User: The target is a putative helix-turn-helix transcriptional regulator from Pseudomonadota. What site does it offer this 82-residue minibinder?

Target sequence: MRRTCLKNAKCPVARSLDTVGDWWTLLIVRDALKGACRFGEFQKSLGLAKNILSARLRTMVENGILELQPAADGSPHNEYHLTASGAQLQLVLVALRQWGERNLFEQGEPMMVMLDKESGQPVQRLQLTSQDGRMLTPADVHVKEGAANAPLKKSKQTRARQAR

Starting binder: MSEEEYKEIMKKRIKEIEEIIQIAMKDDSEEAEKKVLTDEQRKIYESLDDDTWDLILSLAILEKYLSDDDKYKLFEADLNSQ

The predicted pose of the binder on its target:
Amino acid sequence: MRRTCLKNAKCPVARSLDTVGDWWTLLIVRDALKGACRFGEFQKSLGLAKNILSARLRTMVENGILELQPAADGSPHNEYHLTASGAQLQLVLVALRQWGERNLFEQGEPMMVMLDKESGQPVQRLQLTSQDGRMLTPADVHVKEGAANAPLKKSKQTRARQAR
Amino acid sequence: MSEEEYKEIMKKRIKEIEEIIQIAMKDDSEEAEKKVLTDEQRKIYESLDDDTWDLILSLAILEKYLSDDDKYKLFEADLNSQ
């Protein structure tokens, strides 16, 4: 299935979906956050055909979500690691998880849960707050055009391609 | 088979694998290899082990310009590490 290109959208949600809006990108990020770093680890976890996973990993490196690094154990195989930008998708995954937990499971249905390693307790529900700490609802916000802040530093792989 | 003949065969094989991976990545379907690969390419594609695929993919993503000798050395090192 071909996707509409949203990479120049003014809406940050629309632009983000050009990068993460397929079925697999966020699941690959999930596995990387859990320590997966080799092609075979992603393939075993997700069950993707080689060509689909290959194209996704390539796109994620091009988009600066992943970068390739030399293996720590001296293997000739490179490892896929989250960039700083890619690691920030953790909160996107938590928000998506919490929406799914609330809306997509029946009472008593087995579910994978996210726990705080120190306390053993479920993580707190994410909340939208104002600059002064008030809880905000959808009715409390509006969107308008503004100026962008400085972008995150891009990875070496992404910078090399763009500098050409 | 001489060492030089073996190296030339492996360099040709690496080049074929690189082409197959590039072609297969262009199609976002599980049937890509049936539609876009020749019968000979499909045989190679179906015979690739995961370690070979992983190595060639990462090199292609890095856009490294490697000589055929350098690619052969990387495959040789991978075989010896197994």
């Amino acid at each position: 299935m071909r996707r509409t290109c949203l990479k120049n959208a003014k809406c940050p949600v629309a632009r983000s979906l050009d990068t993460v809006g397929d079925w697999w990108t966020l699941l690959i990020v999930r596995d990387a956050l859990k320590g997966a770093c080799r092609f075979g680890e992603f393939q075993k976890s997700l069950g993707l055909a080689k060509n689909i996973l290959s194209a996704r990993l390539r796109t994620m490196v091009e988009n600066g979500i992943l970068e390739l690094q030399p293996a720590a154990d001296g293997s000739p195989h490179n490892e896929y690691h989250l960039t700083a930008s890619g690691a920030q998708l953790q909160l996107v995954l938590v928000a998506l998880r919490q929406w799914g937990e609330r809306n997509l499971f029946e009472q008593g249905e087995p579910m994978m849960v996210m726990l705080d390693k120190e306390s053993g307790q479920p993580v707190q529900r994410l909340q939208l707050t104002s600059q002064d700490g008030r809880m905000l609802t959808p009715a409390d916000v509006h969107v308008k055009e503004g100026a962008a802040n400085a972008p995150l530093k891009k990875s070496k792989q992404t910078r090399a391609r763009q500098a050409r | 088979m001489s060492e030089e003949e073996y190296k030339e065969i492996m360099k040709k094989r690496i080049k074929e694998i690189e082409e197959i991976i590039q072609i297969a990545m262009k199609d976002d379907s599980e049937e890509a290899e049936k539609k876009v690969l020749t019968d000979e390419q499909r045989k190679i594609y179906e015979s690739l082990d995961d370690d070979t695929w992983d190595l060639i993919l990462s090199l292609a993503i890095l856009e490294k310009y490697l000589s055929d000798d350098d690619k052969y050395k990387l495959f040789e090192a991978d075989l010896n590490s197994q």

Expert: The site spans helices, strands and loops, mixing the target's nonpolar F39, V61, L68 and P76 with its basic R38, K50 and R58. The binder meets it mainly through helix 4. All structures and binding effects here come from computed models of the complex, not from measurements.

User: What happens with D to Q at position 27 and L to Q at position 74?

Expert: Predicted affinity increases, and this variant becomes the reference, the design that later steps build on and are compared with. Loop residue 27 keeps its backbone hydrogen bond to target N51, while position 74 stays peripheral. Binder L55 gains packing against target P76 and H77, and binder S58 bonds to target N78, although hydrogen bonds from binder S29 and D78 disappear. Neither substitution can be credited alone.

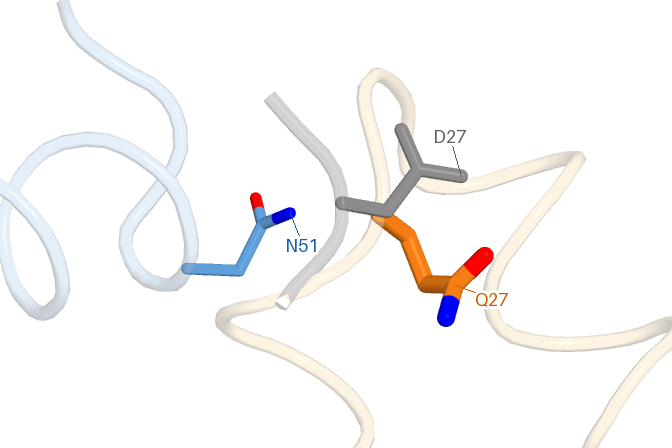
D to Q at position 27 beside target N51, with the old side chain gray, the new one orange and target residues blue. Only one of the repeated predictions is pictured each time, with dashes for its possible hydrogen bonds; the text counts only contacts that most of the models share.

User: And L to F at position 48 with D to N at position 54?

Expert: Predicted affinity is far lower, with no reliable placement of the binder. In the reference, binder L48 only grazes target K50, whereas binder D54 rests against target F39 and hydrogen-bonds to target H77. Removing a negative charge near target R38 may matter, but so may the added ring.

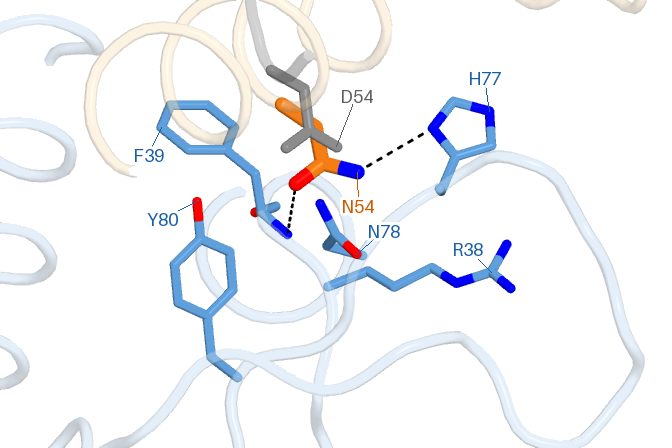
D to N at position 54, with target R38, F39 and H77.

User: What about Q to Y at position 74?

Expert: Predicted affinity is essentially unchanged, so the reference keeps Q74. This helix 5 residue trades a glancing contact with target R164 for one with target P76, and binder L55 loses its packing on target H77. The ring apparently finds little to cover.

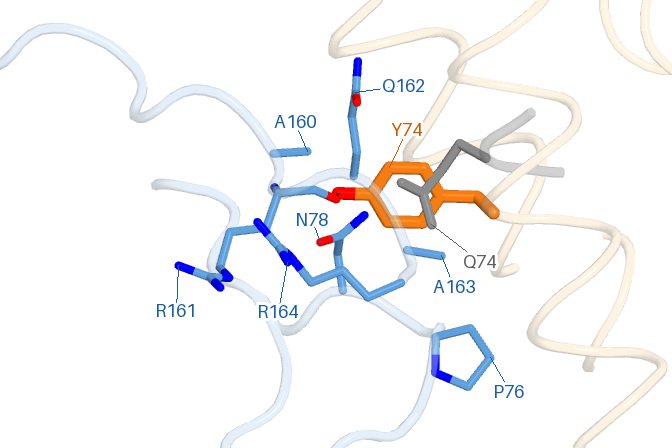
Q to Y at position 74, with target P76, N78 and R164.

User: How does Q to W at position 22 fare with S to F at position 58?

Expert: The predicted effect is strongly negative, and the complex becomes uncertain. The pair removes side chains that hydrogen-bond to the target's R58 and N78, respectively. Binder S58 also sits against target L68, where phenylalanine may not fit.

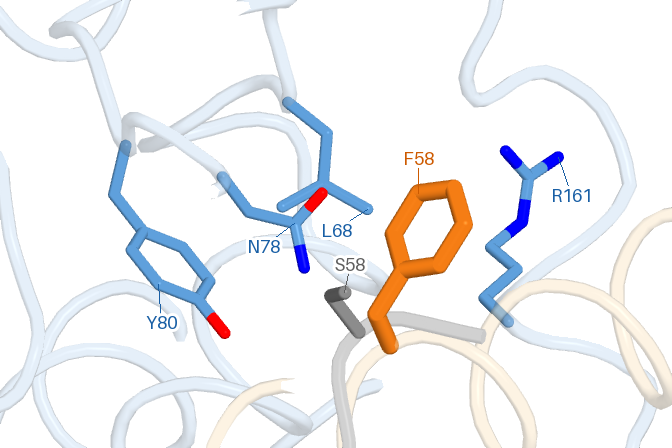
S to F at position 58, with target L68, N78 and Y80.

User: What does I to V at position 61 do?

Expert: Predicted affinity decreases, and no dependable binding arrangement emerges. From helix 4, I61 nestles among the target's R58, V61, L68 and Y80. Valine is also branched and nonpolar but has one carbon fewer, so it probably fills that space less well.

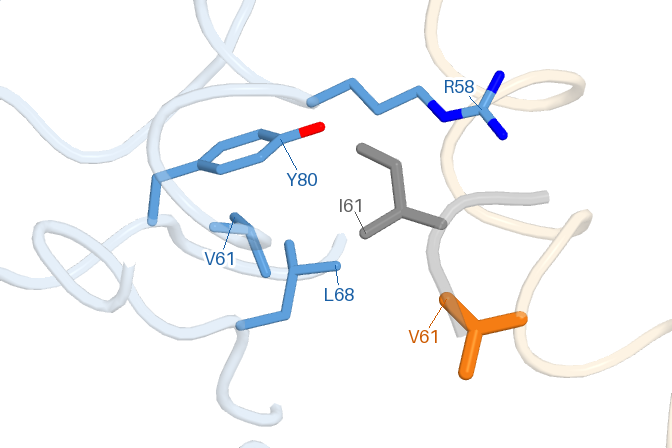
I to V at position 61, overlaid on the reference pose, with target R58, V61, L68 and Y80.

User: And E to F at position 30 with W to D at position 53?

Expert: This step is predicted to be very harmful, leaving the binder's placement unresolved. In the reference, binder E30 lies against target A49, while binder W53 leans on target K50 and hydrogen-bonds to target S54. Either substitution could be responsible.

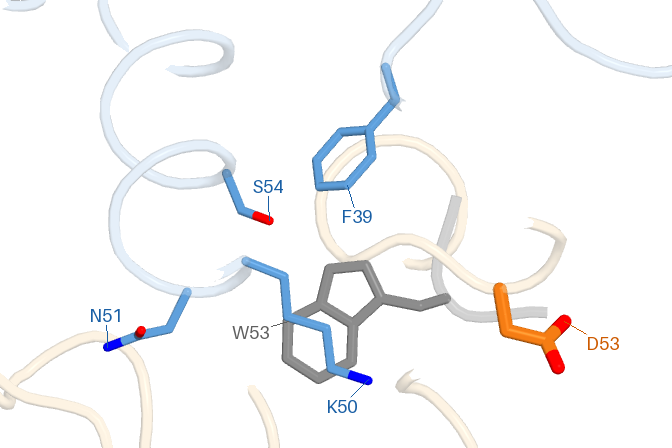
W to D at position 53, overlaid on the reference pose, with target F39, K50 and S54.

User: What about W to D at position 53 alone?

Expert: Predicted affinity again decreases sharply, without a trustworthy complex, so this substitution suffices. Tryptophan offers a broad face to the target's K50 and a ring NH that can donate a hydrogen bond. Aspartate offers neither, and nearby positive charge apparently does not compensate.

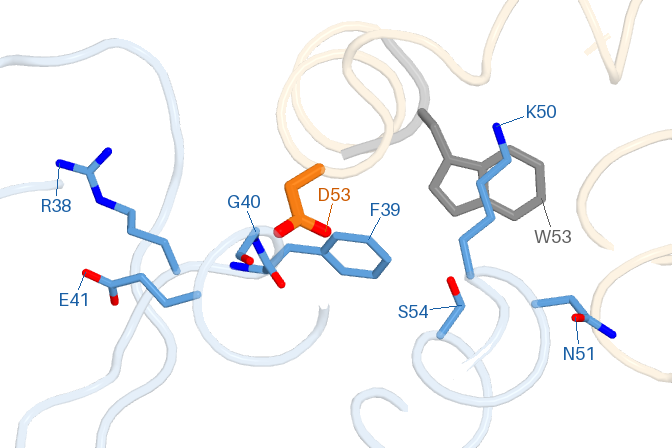
W to D at position 53, overlaid on the reference pose, with target R38, F39, K50 and S54.

User: How does L to H at position 55 compare?

Expert: Predicted affinity is lower. Leucine on helix 4 covers target P76 and H77, whereas histidine only brushes the latter. Binder D51 and D54 also lose hold of target H77, though binder S81 reaches target P76. This loop seems to prefer a nonpolar partner.

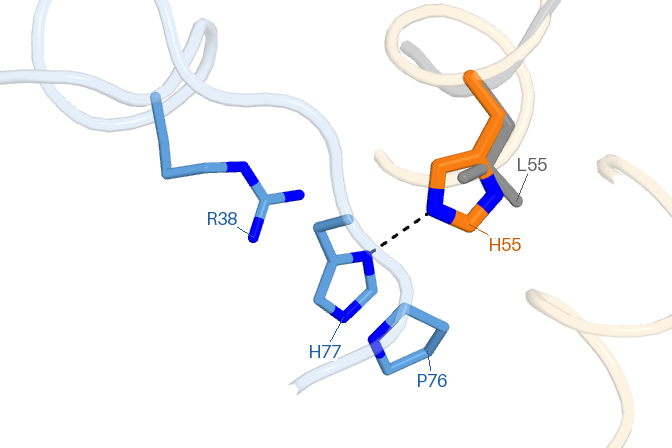
L to H at position 55, with target R38, P76 and H77.

User: And S to V at position 58 with L to F at position 66?

Expert: The pair is predicted to be very harmful, and the docking is unreliable. Valine lacks the hydroxyl that binder S58 offers target N78, and it adds bulk. Loop residue L66 has no consistent target contact, but replacing it could disturb the binder's own fold.

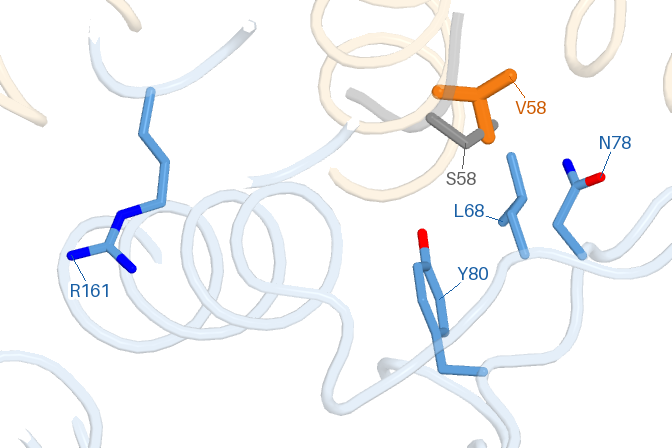
S to V at position 58, with target L68, N78 and Y80.

User: What happens with D to F at position 78?

Expert: Predicted affinity increases greatly, making this the reference. On helix 5, aspartate contacts only target P76, while phenylalanine lies against both P76 and H77. An aromatic face suits proline and histidine rings, which plausibly explains the gain.

The surroundings shift too. Binder D54 exchanges its contacts with target H77 for a salt bridge to target R38, binder Q74 hydrogen-bonds to target N78, and binder S81 takes over from L55 against target P76.

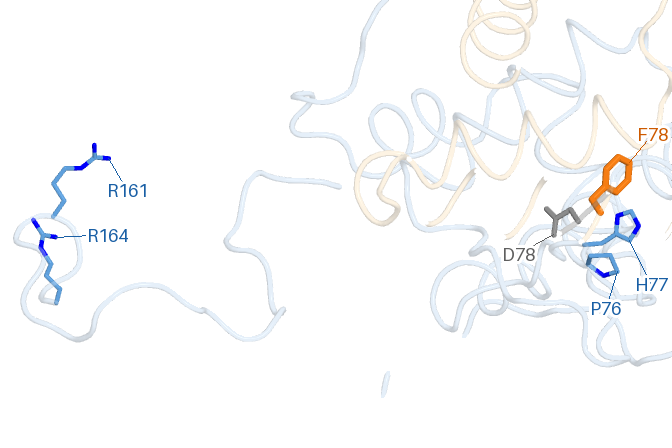
D to F at position 78, with target P76 and H77.

User: What about E to V at position 33 with F to Y at position 75?

Expert: The predicted effect is positive, and both substitutions join the reference. On helix 2, valine keeps glutamate's packing against target N51 but loses its hydrogen bond. Binder position 75 makes no lasting target contact either way, so the contacts do not explain the gain.

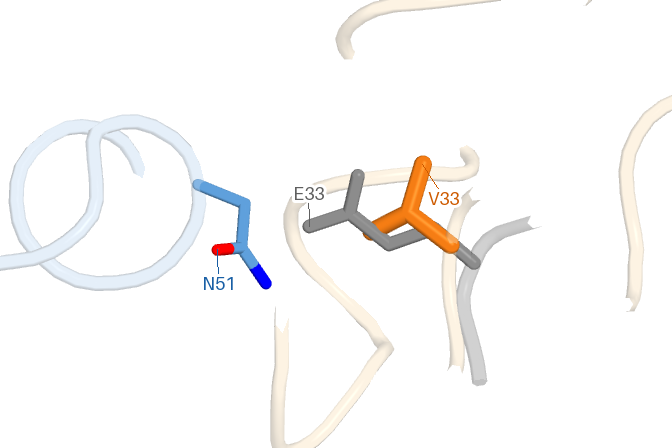
E to V at position 33, with target N51.

User: And S to T at position 29 with D to V at position 54?

Expert: Predicted affinity is much lower, and the binding geometry is in doubt. Binder S29 merely skims target N51, but binder D54 pairs with target R38. Valine cannot form that salt bridge, making it the likelier cause.

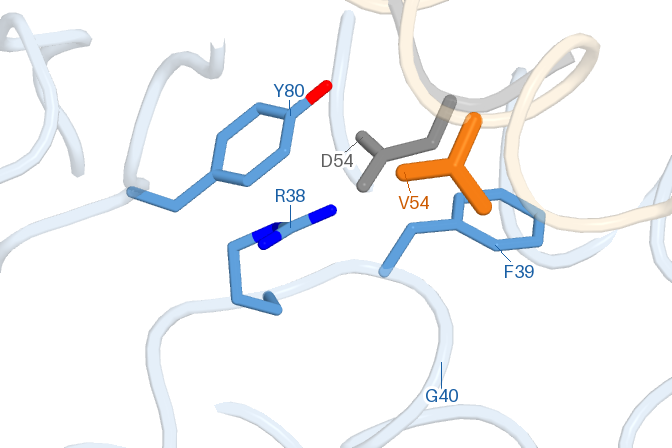
D to V at position 54, overlaid on the reference pose, with target R38 and F39.

User: How does S to L at position 58 fare with Y to Q at position 65?

Expert: Predicted affinity decreases steeply. Leucine still touches target L68 and N78 but loses the hydrogen bond to the latter. Further along helix 4, glutamine gives up tyrosine's bond to the target's Q157 backbone and its packing on target A160. Binder D54 loses its salt bridge and binder I61 some packing, suggesting a poorly seated helix.

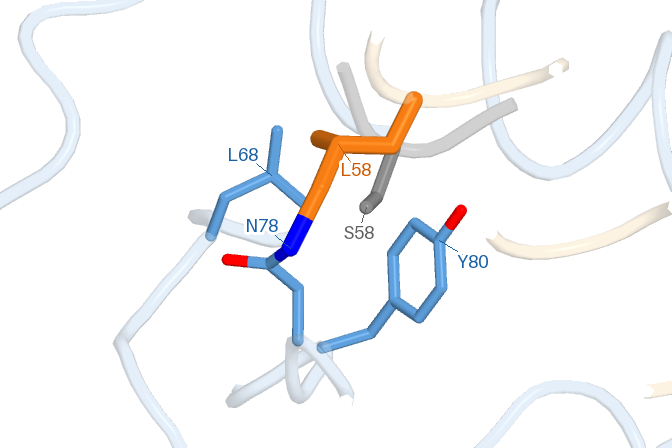
S to L at position 58, with target L68, N78 and Y80.

User: What about S to R at position 29 with A to L at position 77?

Expert: The predicted effect is strongly negative, with no convincing complex. The original residues only graze the target's N51 and P76, respectively, so lost contacts explain little. Larger side chains might crowd the interface or the binder itself.

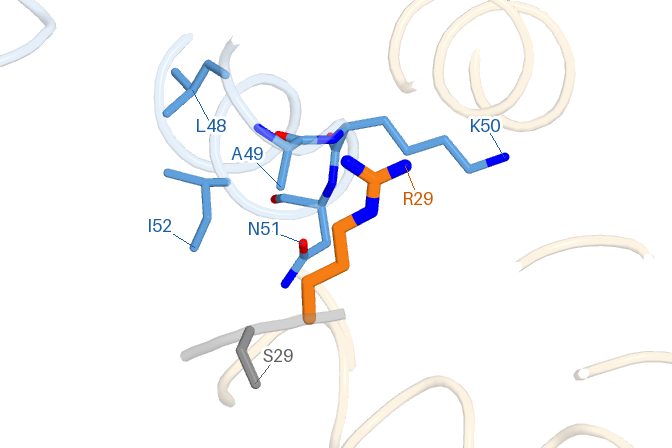
S to R at position 29, overlaid on the reference pose, with target K50, N51 and I52.

User: And E to N at position 30 with D to E at position 50?

Expert: Predicted affinity is far lower. Binder E30 hydrogen-bonds to the target's K50 backbone, whereas the shorter asparagine just brushes target A49 and N51. Binder position 50 makes only light contacts before and after. The lost bond may contribute, though this step does not isolate it.

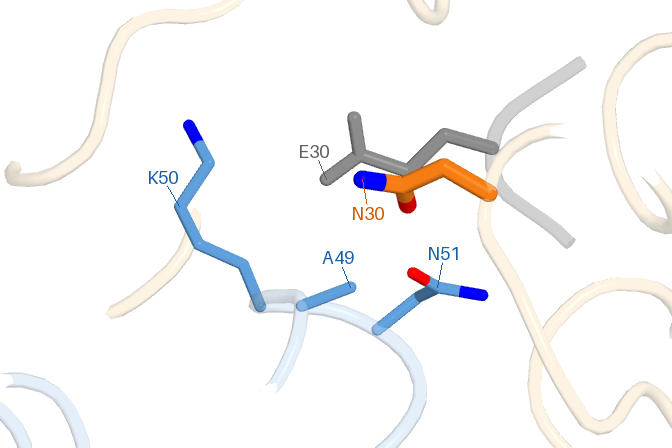
E to N at position 30, with target A49, K50 and N51.

User: What does W to E at position 53 do?

Expert: It is predicted to be very harmful, and the binder cannot be placed reliably. In this reference, binder W53 contacts target F39 as well as K50 and S54. Glutamate fares like aspartate despite its longer reach, suggesting that the site needs the large ring.

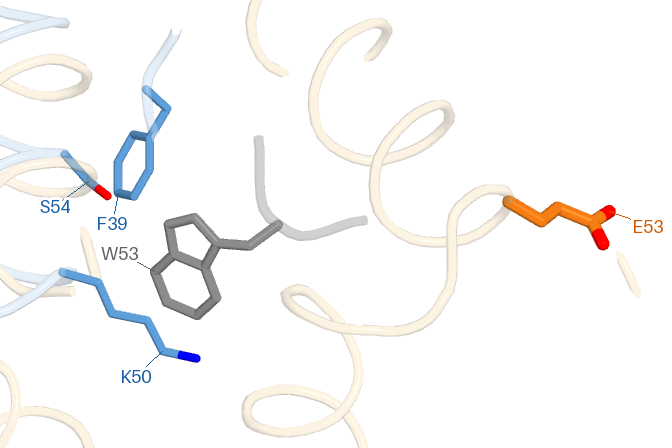
W to E at position 53, overlaid on the reference pose, with target F39, K50 and S54.

User: And M to E at position 25 with D to F at position 54?

Expert: Predicted affinity decreases greatly. On helix 1, methionine lies across the target's S54, A55 and R58; glutamate keeps the A55 contact and forms a salt bridge with R58. Phenylalanine touches the target's F39, H77, N78 and Y80 but forfeits the bridge to R38. The new contacts apparently cannot replace the old ones.

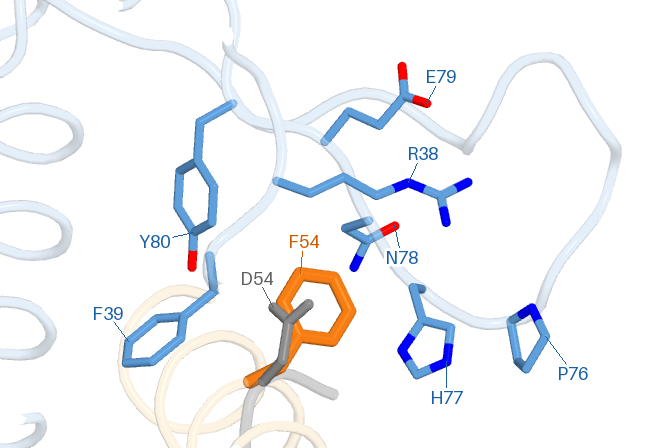
D to F at position 54, with target R38, F39, H77, N78 and Y80.

User: Which design ranks highest overall?

Expert: The reference carrying Q27, V33, Q74, Y75 and F78, whose predicted affinity is far higher than that of the starting binder.

Final binder: MSEEEYKEIMKKRIKEIEEIIQIAMKQDSEEAVKKVLTDEQRKIYESLDDDTWDLILSLAILEKYLSDDDKYKQYEAFLNSQ

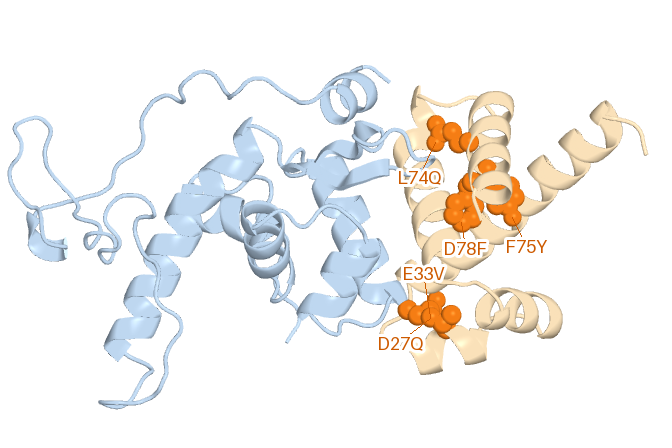
The whole final complex, with the target pale blue, the binder pale orange and side chains that differ from the start as orange spheres.

User: What does this target want from a binder?

Expert: The predictions favor a large aromatic at binder position 53 against target F39 and K50, isoleucine at 61 by target V61 and L68, and leucine at 55 and phenylalanine at 78 by the target's P76 and H77 loop. Single substitutions support each choice.

Paired substitutions suggest, less firmly, keeping binder D54 for target R38, the small hydroxyl-bearing S58 for target N78, the binder's M25 for nonpolar packing, and its E30 and Y65 for bonds to the target backbone.

On the binder, the predictions argue against acids at 53, histidine at 55, a shorter side chain at 61 and, probably, bulk at 58 or loss of charge at 54.